The binder covers a patch of its target built mostly from neighbouring strands. The middle of the patch is greasy, its rim carries charges, and a few helix residues border it. The target is a class I SAM-dependent methyltransferase from Verrucomicrobiae, and the chain shown may be only one domain of it. Nothing here was measured at the bench: structures and effects on binding alike are computed predictions.

Target sequence: MLKNKVFICDTYHHFELPKNALASLSKALRADGEIILVDFKREEGASSDWIMNHVRAGESVFCREIESAGFEKTASYDILKDNYMVRFRKK

Starting binder, a 63-residue minibinder: LLLANANGKELVFDVETVSFEEMFELTWPVLRKDIDSPEMRKKYRKQLQEIFEVAKKIIDADQ

The predicted pose of the binder on its target:
């Protein structure tokens, strides 16, 4: 059964093969399907040592990966202290 | 519904069916590899609960 919206929360930075995972998601999503991405803000000088040592990239890099996989950003929310939240739709 | 790789680290949740408890119980083991303490587990649970509530409010507003 095709899904309308999927949620990736705090684990995208652990994805070993994000291109493959995103391709699978595209197949599982309806034509109007969405990805909601939440992951840790990553800013040198501001983020904790744990984040800087374990989170491989920040919001801009991950958003570019998702957009390159055939999605487009539809909203961005800066309403969480330590995380960002971004919505994408299938193109 | 959940999509995951063989290692269980690539977690994707169906917004319509996921519960907070399911998200937390599956996500914490992925994160704890680097920082495993009762204090950090409790702190993260609270943080994830806020994330879950915010996400649900935003999605509910679509309707």
């Amino acid at each position: 059964m095709l899904k309308n919206k999927v949620f990736i929360c705090d684990t995208y930075h652990h994805f070993e093969l994000p291109k493959n995972a995103l391709a699978s998601l595209s197949k599982a999503l309806r034509a109007d399907g969405e990805i909601i991405l939440v992951d840790f803000k990553r800013e040198e000088g501001a983020s904790s040592d744990w984040i800087m040592n374990h989170v491989r990239a920040g919001e801009s890099v991950f958003c570019r990966e998702i957009e390159s996989a055939g999605f487009e950003k539809t909203a961005s929310y800066d309403i969480l202290k330590d995380n960002y939240m971004v919505r994408f739709r299938k193109k | 519904l959940l999509l995951a790789n063989a290692n269980g680290k690539e977690l994707v949740f169906d917004v319509e069916t996921v519960s907070f408890e399911e998200m937390f119980e599956l996500t914490w083991p992925v994160l704890r590899k680097d920082i495993d303490s009762p204090e950090m587990r409790k702190k993260y649970r609270k943080q994830l609960q806020e994330i879950f509530e915010v996400a649900k409010k935003i999605i509910d507003a679509d309707q």

On the target, Val6, Phe7, Ile8, Val38, Ile79, Leu80 and Met85 supply much of the nonpolar surface. Lys3, Lys5, Asp10, Glu16 and Arg87 supply charge, and His14 and Trp50 lie on helices.

The starting binder met this surface with a strand and two helices. Its Phe13 and Val15 paired backbone to backbone with the target's Phe7 and Lys5. Binder Asp14 formed a salt bridge with target Lys3, and binder Asp62 formed one with target Arg87. Along helix 2, binder Ile51, Val54, Ala55 and Ile58 lay against nonpolar target residues.

Each variant below was built on the current lead, the best design up to that point. The starting binder was the first lead.

## Variant 1: Asn7Tyr + Val15Glu

Both mutations fell in binder loops. Asn7 made only a glancing contact with the target's Glu16. Val15 did more: its backbone paired with target Lys5, and its side chain rested on Lys5, Val6 and Phe7.

Given this pair, the binder was predicted to bind the target much worse, so the current lead was unchanged. Neither new residue held a steady contact, and binder Glu10 lost its hydrogen bonds to the target backbone at Glu16 and Leu17. A charged Glu15 probably suited the nonpolar neighbours Val6 and Phe7 poorly, though the two mutations were not separated.

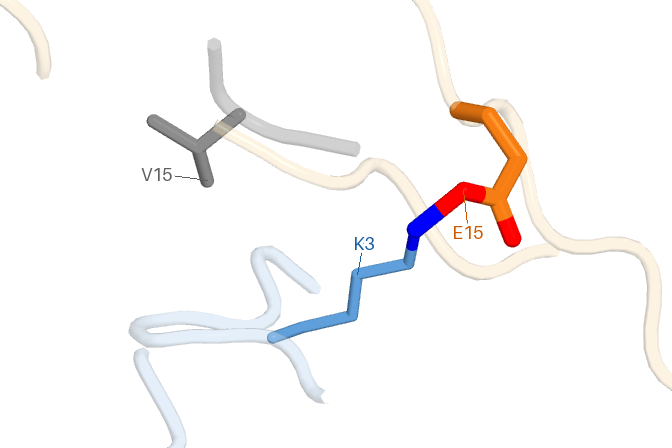
Close-up of Val15Glu, with the old binder laid onto the new pose: old side chain gray, new one orange, and the target's Lys3 blue. In every panel, a dashed line is a polar contact in that particular model; the text counts only contacts that most of the models share.

## Variant 2: Leu2Ile

Leu2 sat on the binder's first strand and had no steady contact with the target.

Here Leu2Ile was examined alone, and binding to the target was predicted to be essentially unaffected by it. The mutation was not carried forward. Ile2 did reach the target's Lys3 and Val6. Leucine and isoleucine are similar in size and equally nonpolar, which probably explains the small effect.

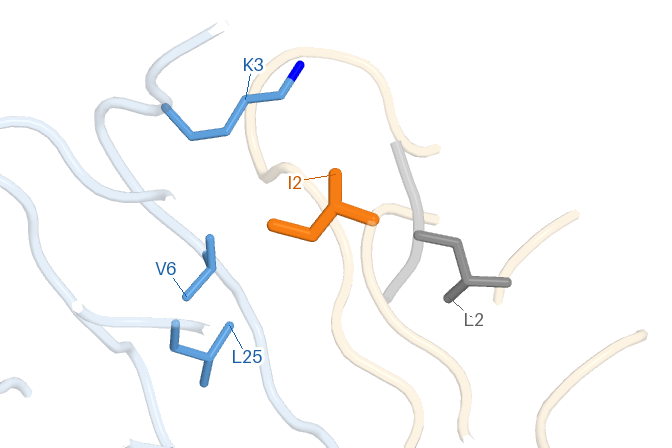
Close-up of Leu2Ile beside the target's Lys3, Val6 and Leu25.

## Variant 3: Thr27Trp

Thr27, on helix 1 of the binder, lightly brushed the target's Cys9, Asp10 and Thr11.

Relative to the current lead, Thr27Trp was predicted to weaken the association with the target, and the lead stood. Yet Trp27 gained contacts of its own: a side-chain hydrogen bond to the backbone of Cys9 and a broad contact with Asp10. The costs appeared elsewhere, where binder Val15 lost Val6, Met23 lost Cys9, and Glu10 lost its hydrogen bond to the backbone of Leu17. Tryptophan is far larger than threonine, and its bulk may have disturbed these neighbours.

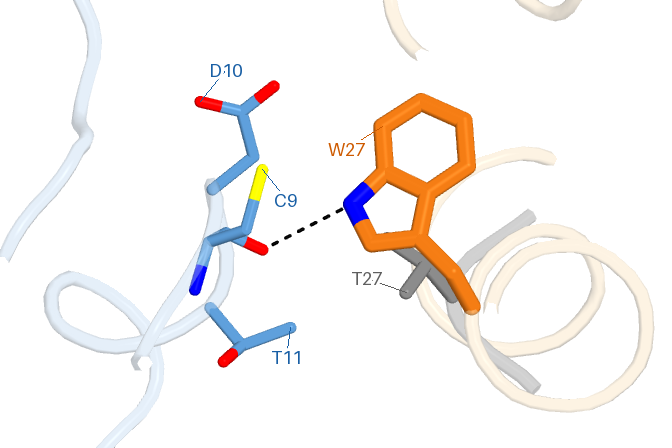
Close-up of Thr27Trp with the target's Cys9, Asp10 and Thr11.

## Variant 4: Leu11Trp + Tyr44Gln

Leu11, on the binder's second strand, lay against the target's Thr11. Tyr44, on helix 2, touched target Asp10 and hydrogen-bonded to it.

Engineered into the current lead, the Leu11Trp + Tyr44Gln pair was predicted to loosen binding to the target, and it was set aside. Trp11 kept only a faint contact with Thr11, while Gln44 had no steady partner. Glu10 also lost its hydrogen bond to the Leu17 backbone. The loss of the Tyr44 hydrogen bond may have contributed, but the pair does not show which mutation mattered more.

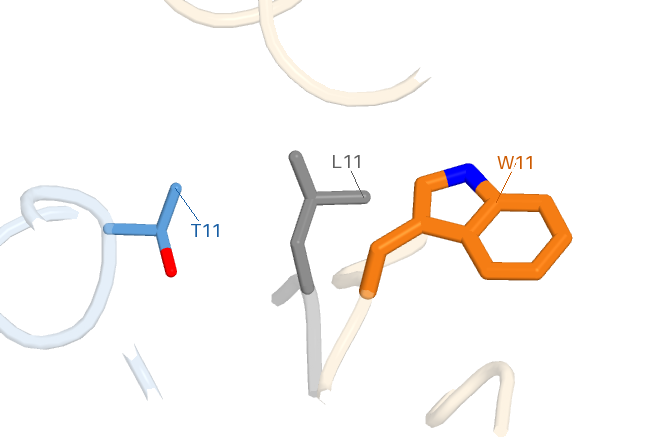
Close-up of Leu11Trp beside the target's Thr11.

## Variant 5: Val54Arg

Val54 sat on helix 2 of the binder, its side chain against the target's Ile79 and Leu80.

Given Val54Arg, the binder was predicted to bind the target better, and the variant became the current lead. Arg54 kept both contacts and added a side-chain hydrogen bond to the backbone of Ile79. Arginine's long chain can lie along nonpolar residues while its charged end finds a polar partner, which is the likely reason for the gain.

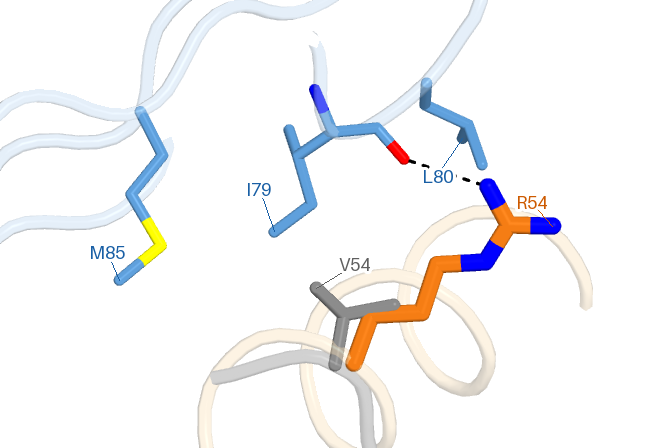
Close-up of Val54Arg with the target's Ile79, Leu80 and Met85.

## Variant 6: Phe13Ile + Ile58Val

Phe13, on strand 2 of the binder, paired backbone to backbone with the target's Phe7. Ile58, on helix 2, lay against target Tyr77 and Met85.

Here the two mutations were examined together, and binding to the target was predicted to be diminished by them. The current lead kept Phe13 and Ile58. Ile13 preserved the backbone pairing, but Val58 held only Tyr77. Binder Gln47 gained a hydrogen bond to Asp82 and Ile59 gained Phe7, while Glu50 lost Leu80. Valine's shorter side chain probably accounts for the lost Met85 contact; how much Phe13Ile contributed is unknown.

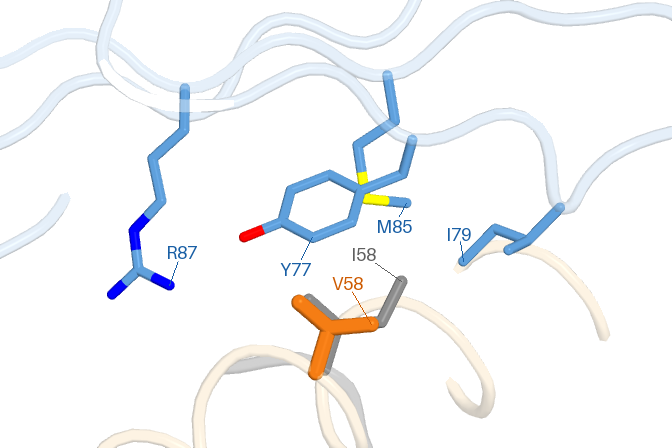
Close-up of Ile58Val with the target's Tyr77, Ile79, Met85 and Arg87.

## Variant 7: Asn7Ser + Tyr44Ala

Asn7, in a binder loop, just grazed the target's Glu16. Tyr44, on helix 2, again held Asp10 through contact and a hydrogen bond.

Relative to the current lead, this pair was predicted to leave the association with the target about the same, and it was not adopted. Ser7 hydrogen-bonded to Glu16, as did binder Asn5, while Ala44 touched nothing steadily. Binder Leu31 moved onto Asp10 and Lys33 onto His54, but Ile35 lost Trp50. The new polar contacts may have offset the loss of Tyr44, although the two effects cannot be separated.

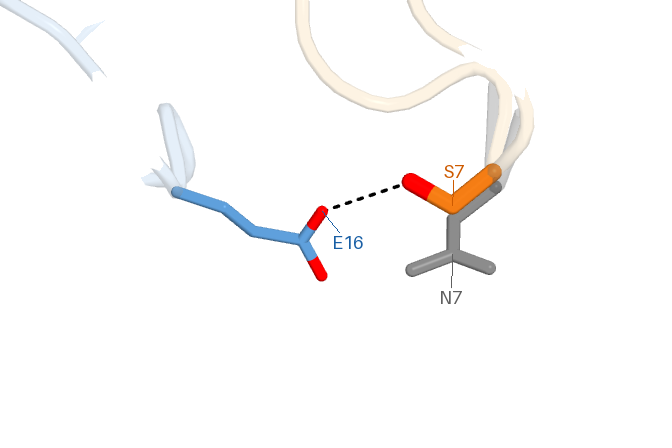
Close-up of Asn7Ser beside the target's Glu16.

## Variant 8: Asp34Ile + Met40Phe

Asp34 sat on helix 1 of the binder and Met40 on helix 2. In the current lead, neither had a steady contact with the target.

Engineered into the current lead, the Asp34Ile + Met40Phe pair was predicted to tighten binding to the target. Both mutations were carried forward, joining Val54Arg in the new lead. Ile34 settled against His14, and the binder's Phe40 met the target's own Phe40 and Trp50. Some contacts were lost in exchange, including Val15 with Phe7 and Met23 with Cys9. Two nonpolar side chains, one of them aromatic beside aromatic partners, plausibly explain the gain, but its division between them is unknown.

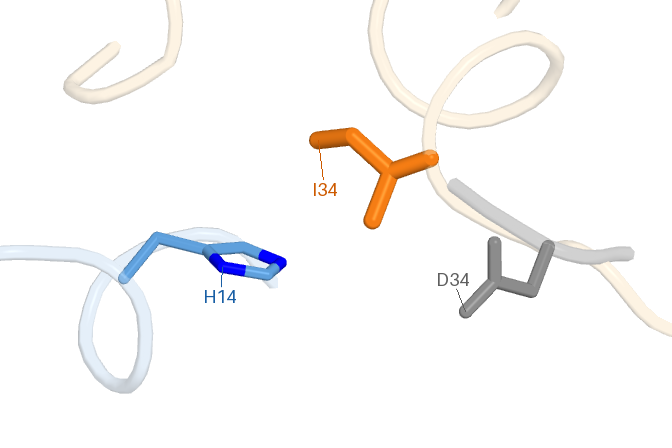
Close-up of Asp34Ile near the target's His14, with the old binder laid onto the new pose.

## Variant 9: Phe13Tyr

Phe13, on the binder's second strand, still paired through its backbone with the target's Phe7.

Given Phe13Tyr, the binder was predicted to bind the target worse, so phenylalanine stayed in the current lead. The pairing survived in Tyr13. Binder Val12 lost its contact with Phe15, and Glu10 no longer sat close to the like-charged Glu16. Tyrosine differs from phenylalanine by one polar hydroxyl group, but the contacts do not clearly show why that should cost binding.

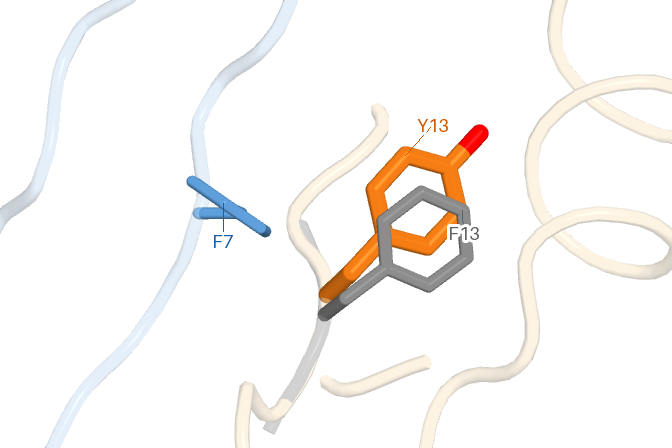
Close-up of Phe13Tyr beside the target's Phe7.

## Variant 10: Ala55Phe

Ala55, a small residue on helix 2 of the binder, fitted against the target's Phe7 and Met85.

Here Ala55Phe was examined alone, and binding to the target was predicted to be greatly diminished by it. The current lead retained Ala55. The modelling gave no arrangement reliable enough to read new contacts from. The likely problem is size: phenylalanine is much bulkier than alanine, and this position already lay close to the target.

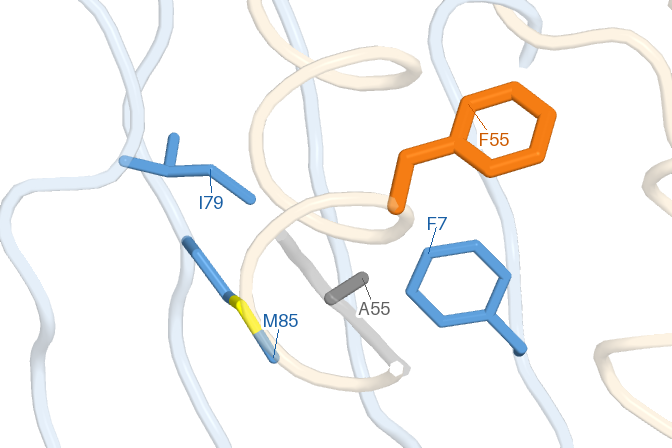
Close-up of Ala55Phe, with the variant laid onto the earlier design's pose, near the target's Phe7, Ile79 and Met85.

## Variant 11: Phe20Glu + Ile34Thr

Both positions were on helix 1 of the binder. Phe20 lay against the target's Phe7, and Ile34 against His14.

Relative to the current lead, this pair was predicted to weaken the association with the target severely, and neither mutation was kept. No dependable complex emerged, so the contacts of Glu20 and Thr34 are unknown. Replacing nonpolar Phe20 with a charged residue beside Phe7 is a plausible cause, but Ile34Thr may have contributed too.

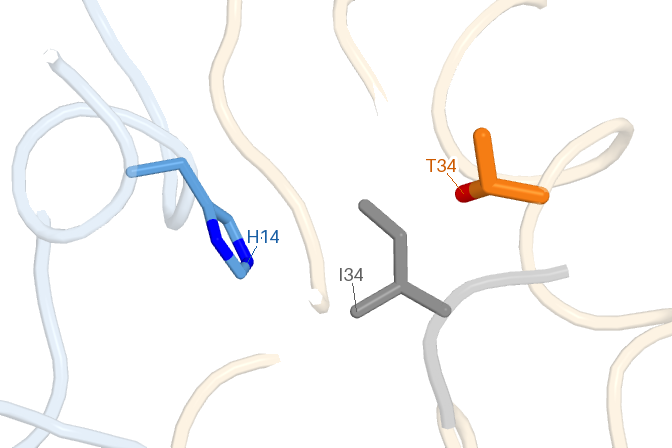
Close-up of Ile34Thr, with the variant laid onto the earlier design's pose, beside the target's His14.

## Variant 12: Phe13Tyr + Ala55Phe

This variant joined two mutations already seen singly. Phe13 paired with the backbone of the target's Phe7; Ala55 touched Phe7 and Met85.

Engineered into the current lead, the Phe13Tyr + Ala55Phe pair was predicted to loosen binding to the target drastically, and the lead was retained. Once more the model was too uncertain to describe contacts. The outcome resembled that of Ala55Phe alone, so the bulk at position 55 is probably sufficient to explain it.

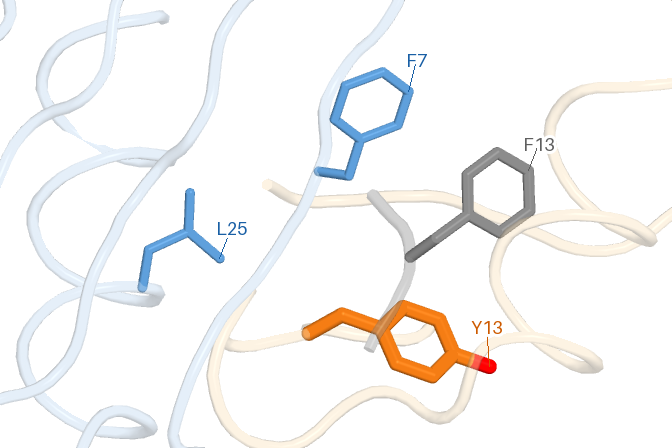
Close-up of Phe13Tyr, with the variant laid onto the earlier design's pose, near the target's Phe7 and Leu25.

## Variant 13: Asn5Val + Val12Tyr

Asn5, in a binder loop, had no steady contact with the target. Val12, on strand 2, was surrounded by target Val6, Ile8, Phe15 and Leu25.

Given this pair, the binder was predicted to bind the target much worse, and the current lead kept both original residues. The new interface could not be modelled with confidence. Tyrosine is larger and more polar than valine, so it probably fitted this nonpolar setting badly; any effect of Asn5Val remains unresolved.

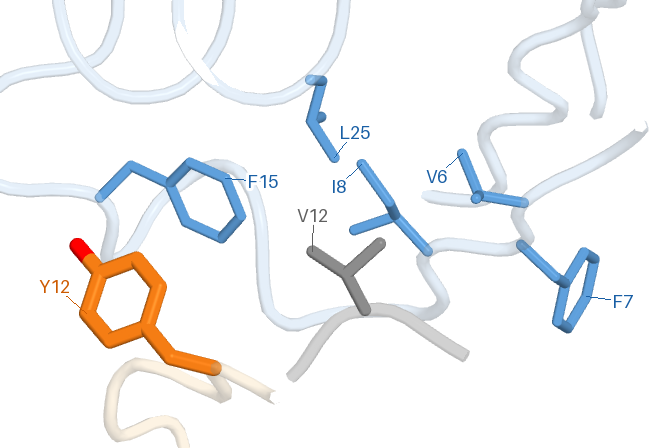
Close-up of Val12Tyr, with the variant laid onto the earlier design's pose, among the target's Val6, Phe7, Ile8, Phe15 and Leu25.

## Variant 14: Arg54Ala

Arg54, on helix 2 of the binder, lay along the target's Ile79 and Leu80 and hydrogen-bonded to the backbone of Ile79.

Here Arg54Ala was examined, and binding to the target was predicted to be diminished by it. Arginine remained in the current lead. Ala54 only skimmed Ile79 and Met85. Some binder residues gained contacts, such as Leu2 with Val6, but Ile34 lost His14 and Asp14 lost Lys3. Alanine is too short to replace arginine's reach and has no polar end, which likely explains the loss.

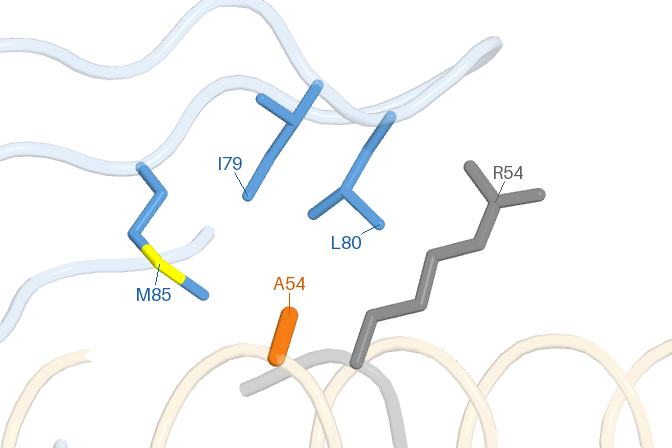
Close-up of Arg54Ala with the target's Ile79, Leu80 and Met85.

## Variant 15: Thr27Arg + Ala55Phe

Thr27, on helix 1 of the binder, lightly touched the target's Cys9. Ala55, on helix 2, lay against Phe7 and Met85.

Relative to the current lead, this pair was predicted to weaken the association with the target sharply, and it was not carried forward. There was no trustworthy pose to interpret. Ala55Phe had given a similarly large loss alone, so its size is again a likely cause, and the effect of Thr27Arg stays hidden.

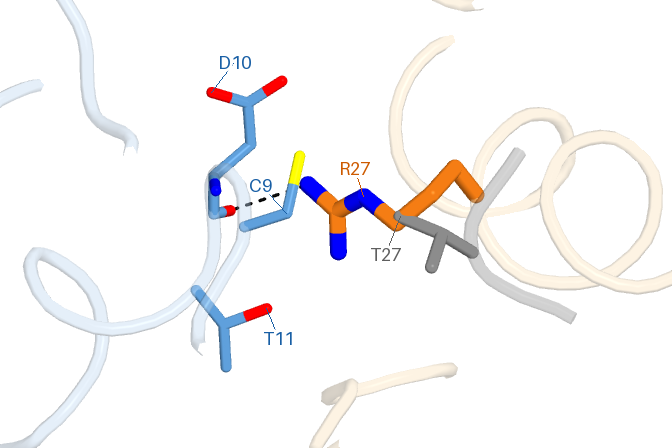
Close-up of Thr27Arg with the target's Cys9, Asp10 and Thr11.

## Variant 16: Glu10Tyr + Ile51Val

Glu10, in a binder loop, touched the target's Phe15 and hydrogen-bonded to the backbone of Glu16, despite lying near that residue's like charge. Ile51, on helix 2, lay against Val38, Leu80 and Asn83.

Engineered into the current lead, the Glu10Tyr + Ile51Val pair was predicted to loosen binding to the target, and the lead did not change. Tyr10 met Thr11 and Phe15 but lost the hydrogen bond, while Val51 kept all three of its partners. Binder Leu11 also lost Thr11, and Val12 lost Phe15. The missing hydrogen bond may be part of the reason, though the mutations were not tested apart.

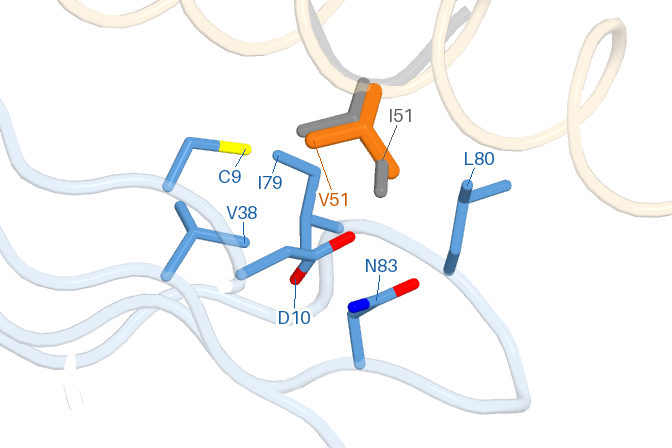
Close-up of Ile51Val with the target's Cys9, Asp10, Val38, Ile79, Leu80 and Asn83.

## Variant 17: Glu50Phe

Glu50, on helix 2 of the binder, rested against the target's Leu80.

Given Glu50Phe, the binder was predicted to bind the target much worse, so Glu50 was kept. No reliable pose was available for Phe50. A nonpolar side chain might have seemed suitable beside leucine, and the known contacts do not explain the size of the loss.

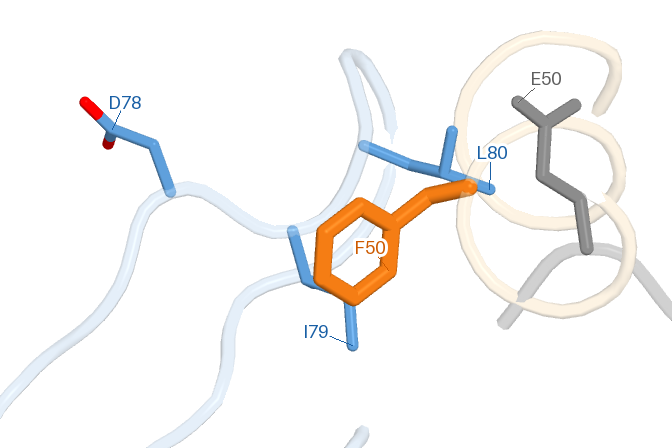
Close-up of Glu50Phe, with the variant laid onto the earlier design's pose, near the target's Asp78, Ile79 and Leu80.

## The overall best design

The best design was the starting binder with Val54Arg, Asp34Ile and Met40Phe. It was predicted to bind better than the start, with a confidently modelled interface.

Final binder: LLLANANGKELVFDVETVSFEEMFELTWPVLRKIIDSPEFRKKYRKQLQEIFERAKKIIDADQ

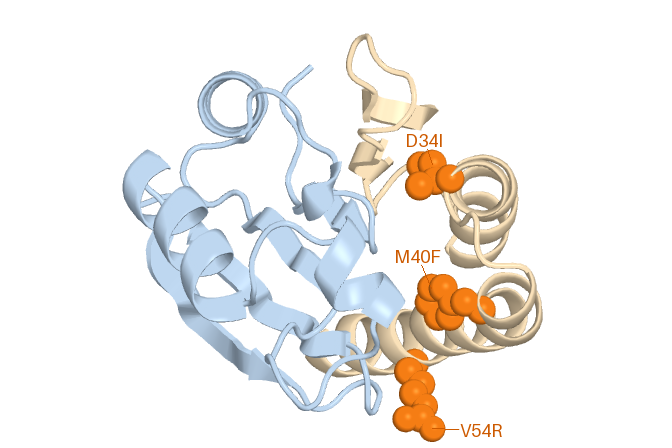
The whole final complex, with the target pale blue, the binder pale orange, and the side chains that differ from the start shown as orange spheres.

## What this target wants from a binder

The clearest lesson came from binder position 54. The predictions favored arginine over both valine and alanine there, consistent with a long side chain that covers target Ile79 and Leu80 and also hydrogen-bonds to the Ile79 backbone.

Position 55 called for a small residue. Phenylalanine was predicted to be very harmful there alone, and both pairs containing it fared just as badly. At position 13, phenylalanine was favored over tyrosine; isoleucine also lost, but only alongside Ile58Val. Glutamate was strongly favored over phenylalanine at position 50, for reasons the contacts leave open. Threonine was favored over tryptophan at position 27, even though tryptophan made more contacts of its own.

Other lessons keep their doubt because mutations came together. Isoleucine at 34 and phenylalanine at 40 helped as a pair, near target His14, Phe40 and Trp50. Nonpolar residues at 12, 15 and 20 appear to suit the greasy centre, where tyrosine or glutamate accompanied large predicted losses. Tyr44 contacts Asp10, yet its replacement by alanine was tolerated beside Asn7Ser. Position 2 accepted leucine or isoleucine equally well.

The salt bridges from binder Asp14 to target Lys3 and from binder Asp62 to target Arg87 fit simple charge pairing, but neither aspartate was mutated. Overall, the predictions favor nonpolar side chains of fitting size at the centre and polar groups where they can find partners. They advise against bulk at position 55 and against judging a mutation only by the contacts it adds.